Interviewer: What is the target?

Designer: It is NapD, a chaperone from Alphaproteobacteria, and the sequence may cover just one domain.

Interviewer: These are the starting sequences.

Target: MPDPERAAAEPLGVISSLVVQARPERLAEIVDAIQARSDAEIAAMDPVGKLVVVLETASDRGLADATDALAALPGVLSVALVYHHSEPRAEGQAGLSPDWRAPR

Antibody Fv: VH: EVQLLESGGGLVQPGGSLRLSCAASGFTFGPFAMMWVRQAPGKGLEWVSGIFPIDGTPVYADSVKGRFTISRDNSKNTLYLQMNSLRAEDTAVYYCAYPARPSSRSYIRRIWGQGTMVTVSS VL: DIQMTQSPSTLSASVGDRVTITCRASQSITSLLAWYQQKPGKAPKLLIYKASTLQSGVPSRFSGSGSGTEFTLTISSLQPDDFATYYCQQWYSGWTFGQGTKVEIK

Modelled complex:
């Protein structure tokens, strides 16, 4: 049987927020590197070297790999996970919850 | 569906105070940057204040720094703007908004509320 | 605050025209720039983020380019639905907007 945790062709299942602290003189390069990623968005930043990066990954493994990649960028001083949310497949959760929909 | 609803606007005299609220529904609050943006009648958009996700660090436009205070209560899913020492030039519709928000569909949506009117006049 | 200066302030154009709007930042904002469309009585609608990435559901006639301090929004063939006011917004430091560009018919 297929591994039920394998996310091949599955919708994104993990949404995370990371606080990245970085050397201010390296920010332009760090921003460019983060913005080049398809799984990342900079939600907020401060030129003193604080960035909040939102990740959408298929798994916790993907989150760990992305976190390691960000931590390896020259000038990054720390990467801390500050929000984590695992979703079931997006179609099943987002489309089946009537409690948040407009009245019928 | 994610929705934002502003409230607390009204008529106030110069030098007065108002507190605006923005109630969020359809998501867990905390991990998103949020902002207040205003638009005076017939004028363009002007950023007023923002708040960092998670730790809630505030950021202010120069025009309101020292007079306005942004805050949020994650347990109530509500963003606030305390406006003190109001001036005629603060007259505007005030929107709350997400300047950047994660999406499980690999795109970024920016969501705006309907606005609440603040009028500062004698 | 980072100042965002749009030009032109008003632009008159006909359906089918190529329209170009520019936005200049008072200091480098890397690629942290978005473009919005706003129609009277409506909230702004996101068109472009990361300077050049088209938001889902936005027609491909819209495109964005630039980095650093100079950015452009281009509408390759103006349509009747495109008459609106357009704003750039940066989020490198604070979240300031440009003053807007009104695109008018004729």
């Amino acid at each position: 049987m297929p591994d039920p945790e394998r996310a091949a062709a599955e919708p994104l299942g993990v949404i995370s927020s990371l606080v990245v602290q970085a050397r201010p003189e390296r920010l332009a390069e760090i921003v460019d590197a983060i913005q080049a990623r398809s799984d990342a968005e900079i939600a907020a930043m401060d030129p003193v070297g604080k960035l909040v990066v939102v990740l959408e990954t298929a798994s916790d493994r993907g989150l760990a790999d992305a976190t390691d990649a960000l931590a390896a960028l020259p000038g990054v001083l720390s990467v801390a996970l500050v929000y984590h949310h695992s979703e079931p497949r997006a179609e099943g959760q987002a489309g089946l919850s009537p409690d948040w929909r407009a009245p019928r | 569906e994610v929705q934002l609803l502003e409230s607390g606007g009204g008529l106030v005299q110069p030098g007065g105070s108002l507190r605006l609220s923005c109630a969020a529904s359809g998501f867990t609050f905390g991990p998103f940057a949020m902002m207040w943006v205003r638009q005076a009648p017939g004028k363009g958009l002007e950023w007023v204040s923002g708040i960092f996700p998670i730790d809630g660090t505030p950021v202010y436009a120069d025009s309101v720094k020292g007079r306005f205070t942004i805050s949020r209560d994650n347990s109530k899913n509500t963003l606030y703007l305390q406006m003190n020492s109001l001036r005629a030039e603060d007259t505007a519709v005030y929107y709350c908004a997400y300047p950047a928000r994660p999406s499980s569909r690999s795109y970024i949506r920016r969501i705006w509320g309907q606005g609440t009117m603040v009028t500062v006049s004698s | 605050d980072i100042q965002m200066t749009q030009s032109p302030s008003t632009l008159s154009a006909s359906v089918g025209d190529r329209v170009t709007i520019t936005c200049r930042a008072s200091q480098s904002i890397t690629s942290l720039l978005a473009w919005y469309q706003q129609k009277p009585g409506k909230a702004p609608k996101l068109l472009i983020y990361k300077a050049s990435t088209l938001q889902s559901g936005v027609p491909s006639r819209f495109s964005g380019s630039g980095s650093g301090t100079e950015f452009t929004l281009t509408i390759s063939s103006l349509q009747p639905d495109d008459f609106a006011t357009y704003y750039c917004q940066q989020w490198y430091s604070g979240w300031t907007f440009g003053q807007g560009t009104k695109v008018e018919i004729k």

Where is the site?

Designer: It spans a largely hydrophobic sheet, its edge around E41 to M45, and a helix carrying V31 and Q35. VH lies over the sheet, while VL meets the edge and helix. Numbering is sequential along each chain, and residues without VH or VL belong to the target. Every structure and binding outcome here is computed, not measured.

Interviewer: What does VH F32L do in CDR-H1?

Designer: It is expected to hurt. Neither side chain holds a steady contact with the target, so contacts don't explain this, although the pose moves.

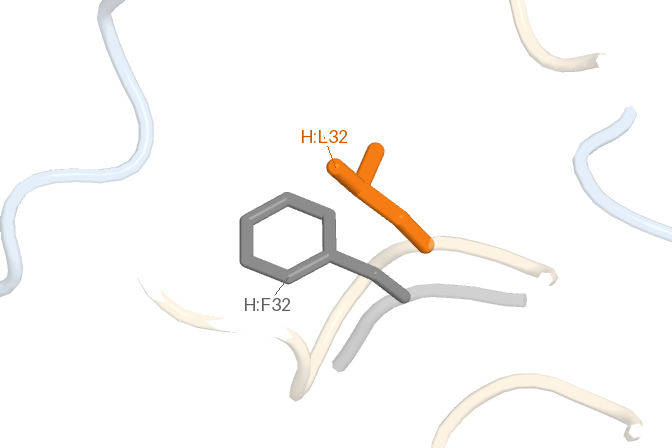
VH F32L has no target residue close enough to draw; close-ups show old side chains in gray, new ones in orange and target residues in blue. Dashes in these pictures mark polar contacts in a single prediction; a bond that most other predictions lack is treated as absent in the text.

Interviewer: And VH P53V in CDR-H2?

Designer: This mutant is expected to be a much weaker binder. Proline rests on V52, whereas valine finds no steady partner. VH F52 also loses K50, and VL W95 loses A44. Proline's rigid ring may shape the loop for the sheet.

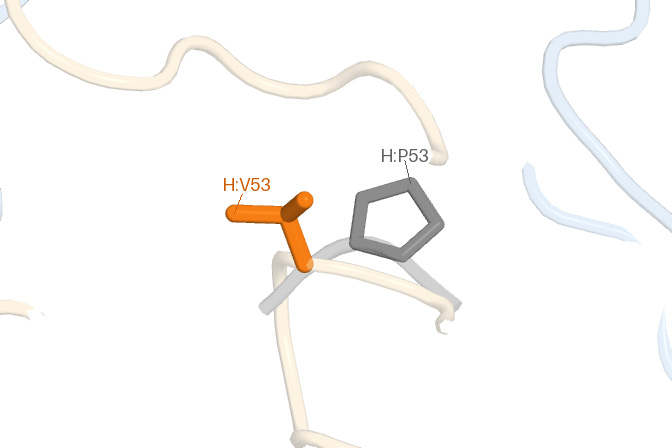
VH P53V, with the old binder laid onto the new pose and no target residue near enough to draw.

Interviewer: What about VH F52W, S103N and R105Y with VL W95L?

Designer: Together they are predicted to be very harmful. VH F52 originally nestles among A44, M45, D46, K50 and V52, and VL W95 touches A44. The mutant cannot be placed reliably, so new contacts are unknown and no single mutation takes the blame.

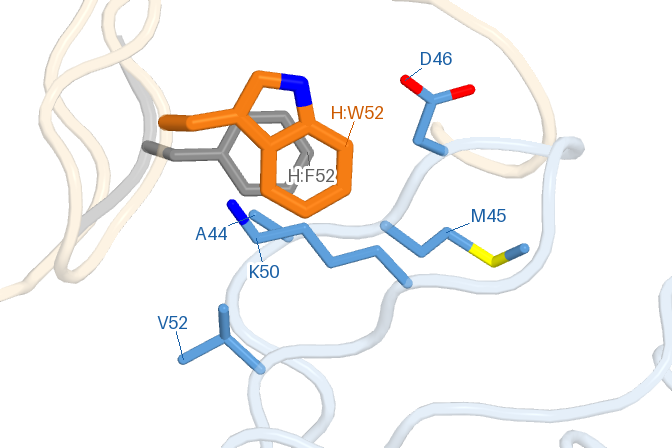
VH F52W laid onto the earlier design's pose, with A44, M45, D46, K50 and V52.

Interviewer: How does VL L32N fare in CDR-L1?

Designer: It is expected to be a weaker binder. Leucine covers V31, Q35 and M45, while asparagine only hydrogen-bonds to Q35. The lost hydrophobic cover seems to outweigh that bond and a new salt bridge from VH R110 to E41.

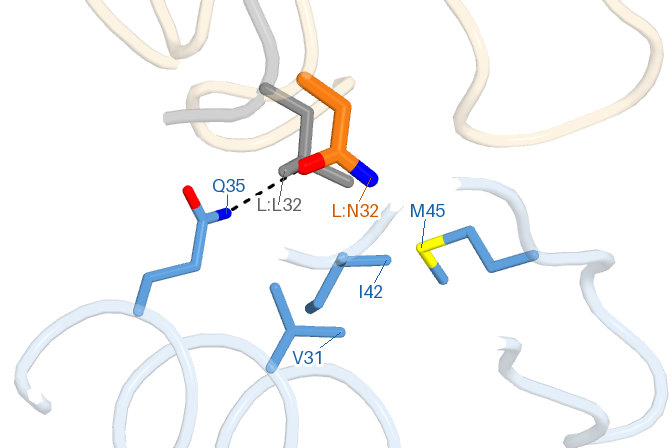
VL L32N with V31, Q35, I42 and M45.

Interviewer: Suppose we combine VH P53E and S103R with VL T30K and Y49R?

Designer: That is expected to hurt badly. VH P53 had rested on V52, and VL T30 on A28 and V31, but now no trustworthy pose emerges. Glutamate beside a hydrophobic sheet is a plausible problem, though nothing isolates it.

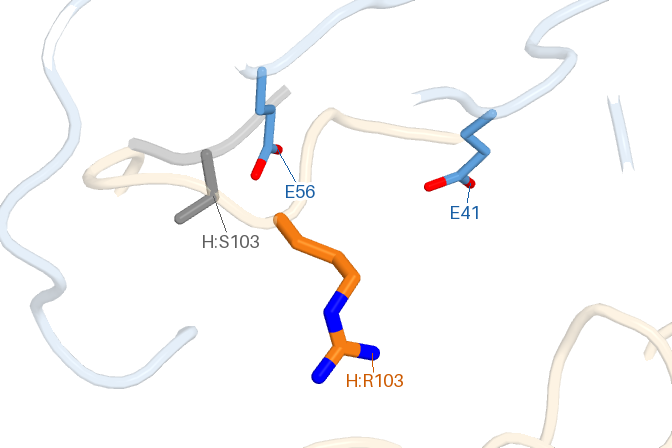
VH S103R with E41 and E56.

Interviewer: And VH P31A and Y107R with VL S31T and G94L?

Designer: This set is expected to help, and it becomes the running best. In CDR-L3, VL L94 forms a backbone-to-backbone hydrogen bond with M45 and lies against D46 and P47, where glycine had no steady contact. VL T31 hydrogen-bonds to Q35, which serine only grazed. VH A31 keeps Y83, and VH position 107 stays unengaged. The new VL contacts may explain the gain, but the credit belongs to the group.

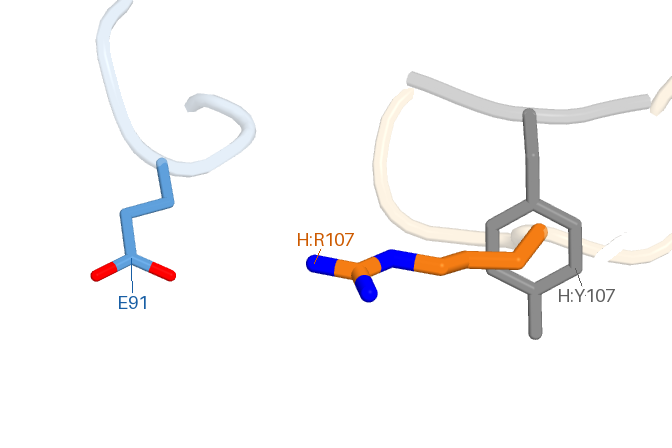
VH Y107R near E91, with the old binder laid onto the new pose.

Interviewer: What happens with VH F32L, S103R and R109K together?

Designer: The mutant is expected to be a stronger binder and takes over as the running best. Contacts don't explain why: VH L32 only brushes S17 and V54, where phenylalanine now sat snugly, VH R103 has no steady partner, and VH K109 drops arginine's salt bridge to E41. VH F32L was unfavorable alone, so its companions or the changed background probably matter.

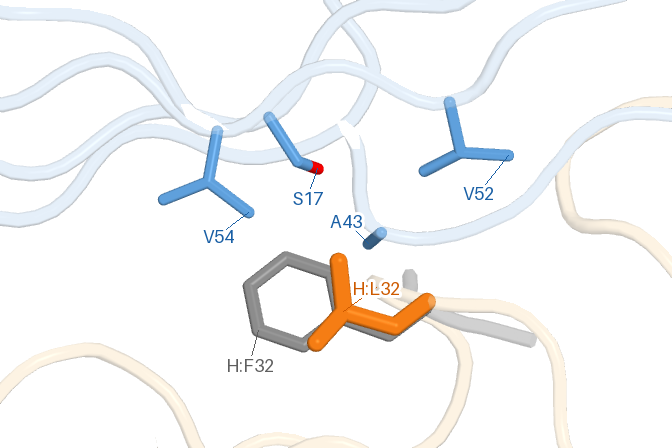
VH F32L with S17, A43, V52 and V54.

Interviewer: What does VH F52Y do in CDR-H2?

Designer: It is predicted to be very harmful. Phenylalanine's close fit from A44 to V52 shrinks to a glancing touch on A44, and VL L94 loses D46 and P47. The added hydroxyl may be hard to accommodate without moving the binder.

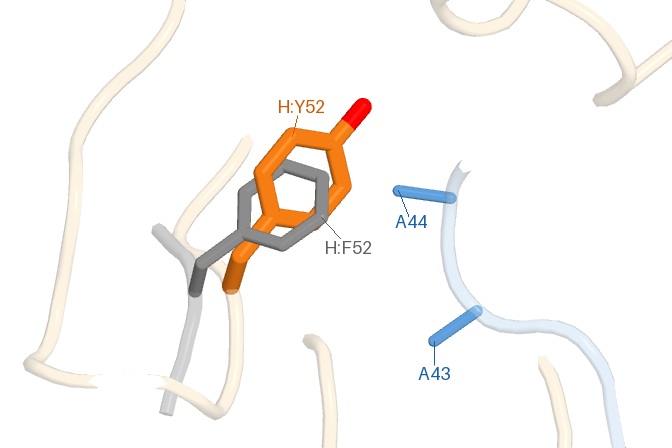
VH F52Y with A43 and A44, the old binder laid onto the new pose.

Interviewer: And VL Y92W in CDR-L3?

Designer: It is expected to hurt a great deal. Tryptophan keeps tyrosine's V31 and M45 and adds L27 and A28. However, VH T57 loses its hydrogen bond to K50, and VL L94 leaves D46 and P47. The larger ring may buy helix contact by displacing other loops.

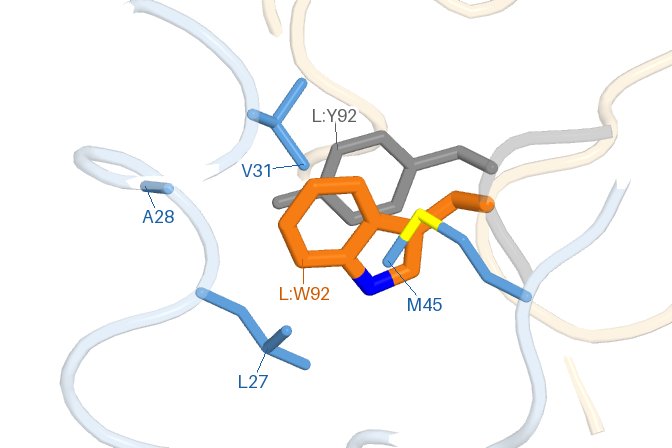
VL Y92W with L27, A28, V31 and M45.

Interviewer: How about VH P99M and P102H with VL L94K?

Designer: A much weaker binder is expected. VH M99 sits more firmly on A43, but VH H102 loses proline's contact with V54. VL K94 gives up the M45 backbone bond along with D46 and P47. Either loss could contribute.

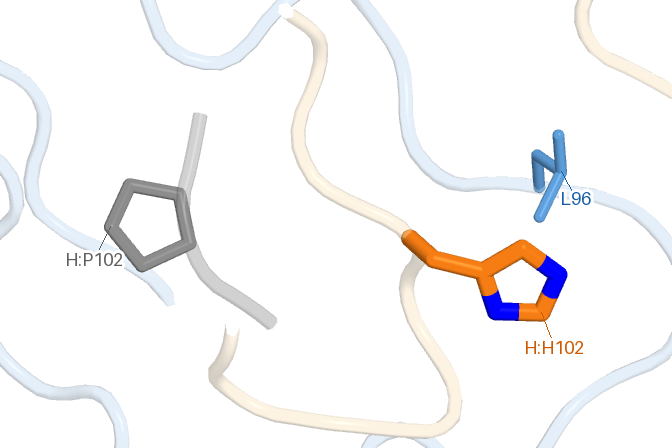
VH P102H near L96, with the old binder laid onto the new pose.

Interviewer: What about VL T30K alone, in CDR-L1?

Designer: It is predicted to be helpful, making this the running best. Threonine touches V31 and hydrogen-bonds to Q35. Lysine lies along A28 and V31 and forms a salt bridge with D32, so its long carbon chain and charged tip both appear to suit this helix. VH T28 also gains a hydrogen bond to Y83, and VH P53 reaches V19. The earlier unfavorable group containing this mutation had concealed its promise.

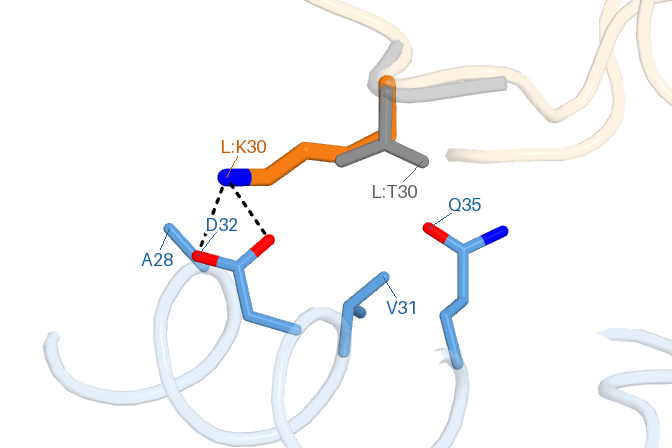
VL T30K with A28, V31, D32 and Q35.

Interviewer: And VH A31L, L32I, R103S and S104R?

Designer: The combination is expected to hurt. VH L31 adds V82 but loses alanine's backbone hydrogen bond to S17, while VH T28 leaves Y83. VH S103 drops arginine's contacts with P98 and D99, and VH I32 and R104 only skim the target. A disturbed CDR-H1 is one possible cause.

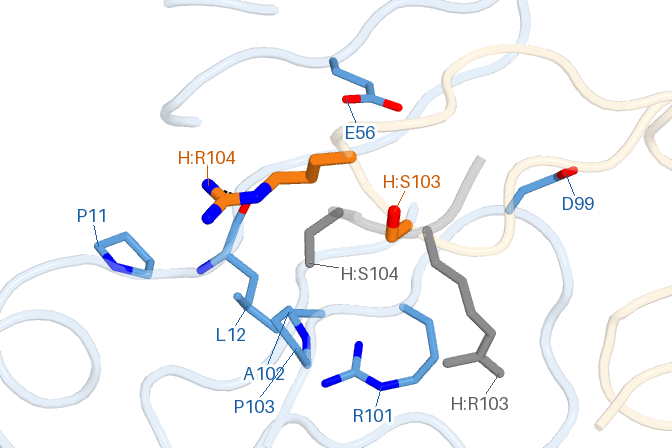
VH S104R and R103S with the target's P11, L12, E56, D99, R101, A102 and P103.

Interviewer: What of VH F52Y, R101K and R103W with VL S93I?

Designer: This is expected to be a weaker binder. Here VH Y52 stays seated and hydrogen-bonds to the M45 backbone, and VL I93 presses closer to M45, D46 and P47. But VH K101 loses arginine's contacts with I15 and V54 and its salt bridge to E56, while VH W103 merely grazes I15. Those CDR-H3 losses may outweigh the gains.

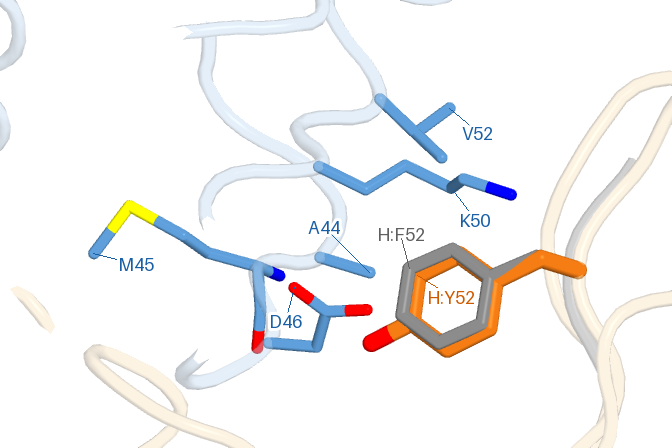
VH F52Y with A44, M45, D46, K50 and V52.

Interviewer: What does VH R103G do by itself in CDR-H3?

Designer: It is predicted to be harmless, with no clear gain, so the running best stays. Arginine's hydrogen bond to the P98 backbone and its contact with D99 give way to faint touches on I15, V54 and E56. Those arginine contacts seem dispensable.

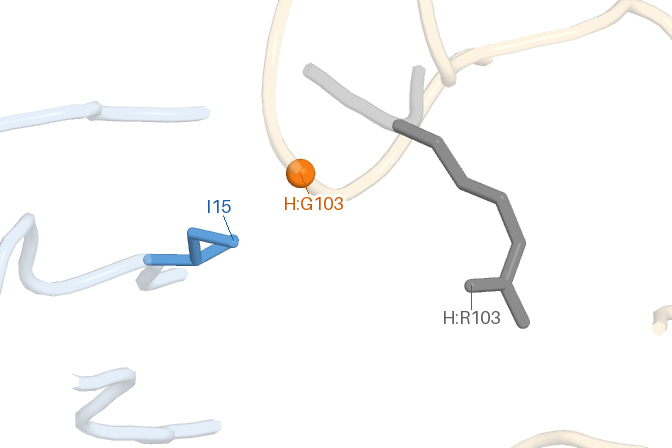
VH R103G near I15, with the old binder laid onto the new pose.

Interviewer: And VH T28A, F52Y and S104D with VL L94T?

Designer: They are predicted to be strongly harmful. VH A28 loses the hydrogen bond to Y83, VH Y52 loses A44 and M45, and VH D104 finds no steady partner. VL T94 keeps the M45 backbone bond but loses D46 and P47. Thinner coverage of the sheet's edge may matter, though the effects can't be separated.

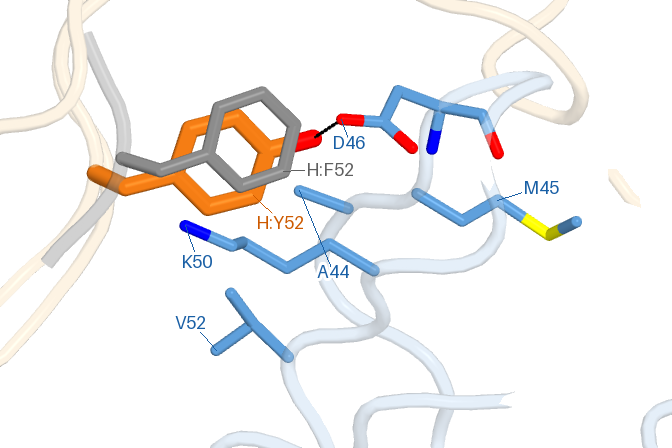
VH F52Y beside A44, M45, D46, K50 and V52.

Interviewer: How do VH T57Q, R103L and K109Y fare?

Designer: They are predicted to be harmless, about level with the running best, and are not kept. VH Q57 preserves the hydrogen bond to K50, VH L103 trades P98 and D99 for I15, V54 and Y83, and VH Y109 gains a hydrogen bond to E41. Meanwhile VL K50 loses its salt bridge to E41, and VL W91 its bond to the I42 backbone. Gains and losses may cancel.

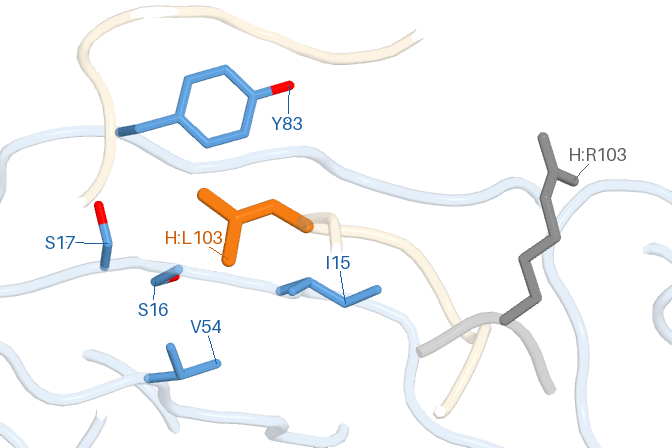
VH R103L with I15, S16, S17, V54 and Y83, the old binder laid onto the new pose.

Interviewer: And VH D55E in CDR-H2?

Designer: It is predicted to be harmless but no better, and is not carried forward. Both acids form a salt bridge with K50, suggesting that either length serves.

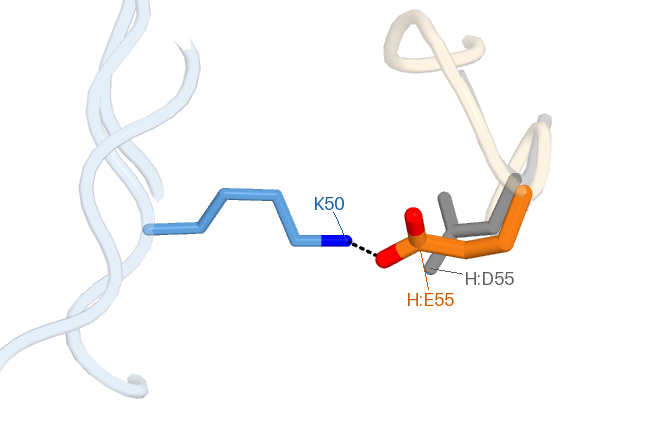
VH D55E with K50.

Interviewer: Which design is best overall?

Designer: The mutant that added VL T30K alone. It also carries VH P31A, F32L, S103R, Y107R and R109K, and VL S31T and G94L. It is expected to be a much stronger binder than the start, and its interface is predicted with confidence.

Final sequences: VH: EVQLLESGGGLVQPGGSLRLSCAASGFTFGALAMMWVRQAPGKGLEWVSGIFPIDGTPVYADSVKGRFTISRDNSKNTLYLQMNSLRAEDTAVYYCAYPARPRSRSRIKRIWGQGTMVTVSS VL: DIQMTQSPSTLSASVGDRVTITCRASQSIKTLLAWYQQKPGKAPKLLIYKASTLQSGVPSRFSGSGSGTEFTLTISSLQPDDFATYYCQQWYSLWTFGQGTKVEIK

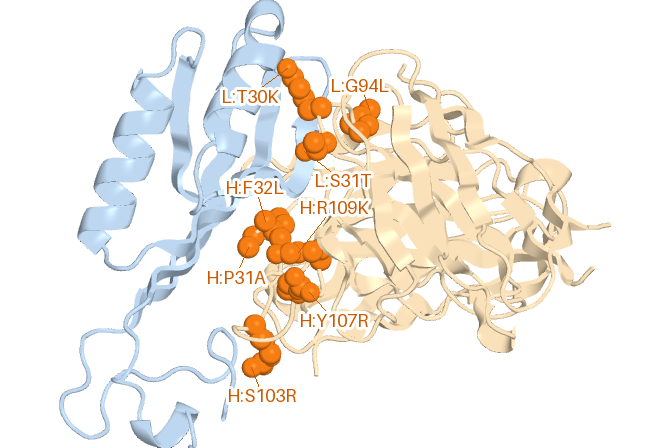
The final complex, with the target pale blue, the binder pale orange and side chains that differ from the start as orange spheres.

Interviewer: So what does this target want from a binder?

Designer: On the sheet, the predictions favor phenylalanine at VH 52, proline at VH 53, and an acid at VH 55 beside a hydrogen-bonding residue at VH 57, both facing K50. On the helix, they favor lysine at VL 30 reaching D32, leucine over asparagine at VL 32, and tyrosine at VL 92.

They also lean toward leucine at VL 94 along M45 to P47 and arginine at VH 101 against E56, though those positions only change in groups. VH 103 tolerates quite different side chains.

The predictions argue against replacing VH P53, adding a hydroxyl to VH F52, or enlarging VL Y92 to tryptophan. Extra contact in one place appears to be a poor trade when it loosens the hold on the stretch from A44 to K50.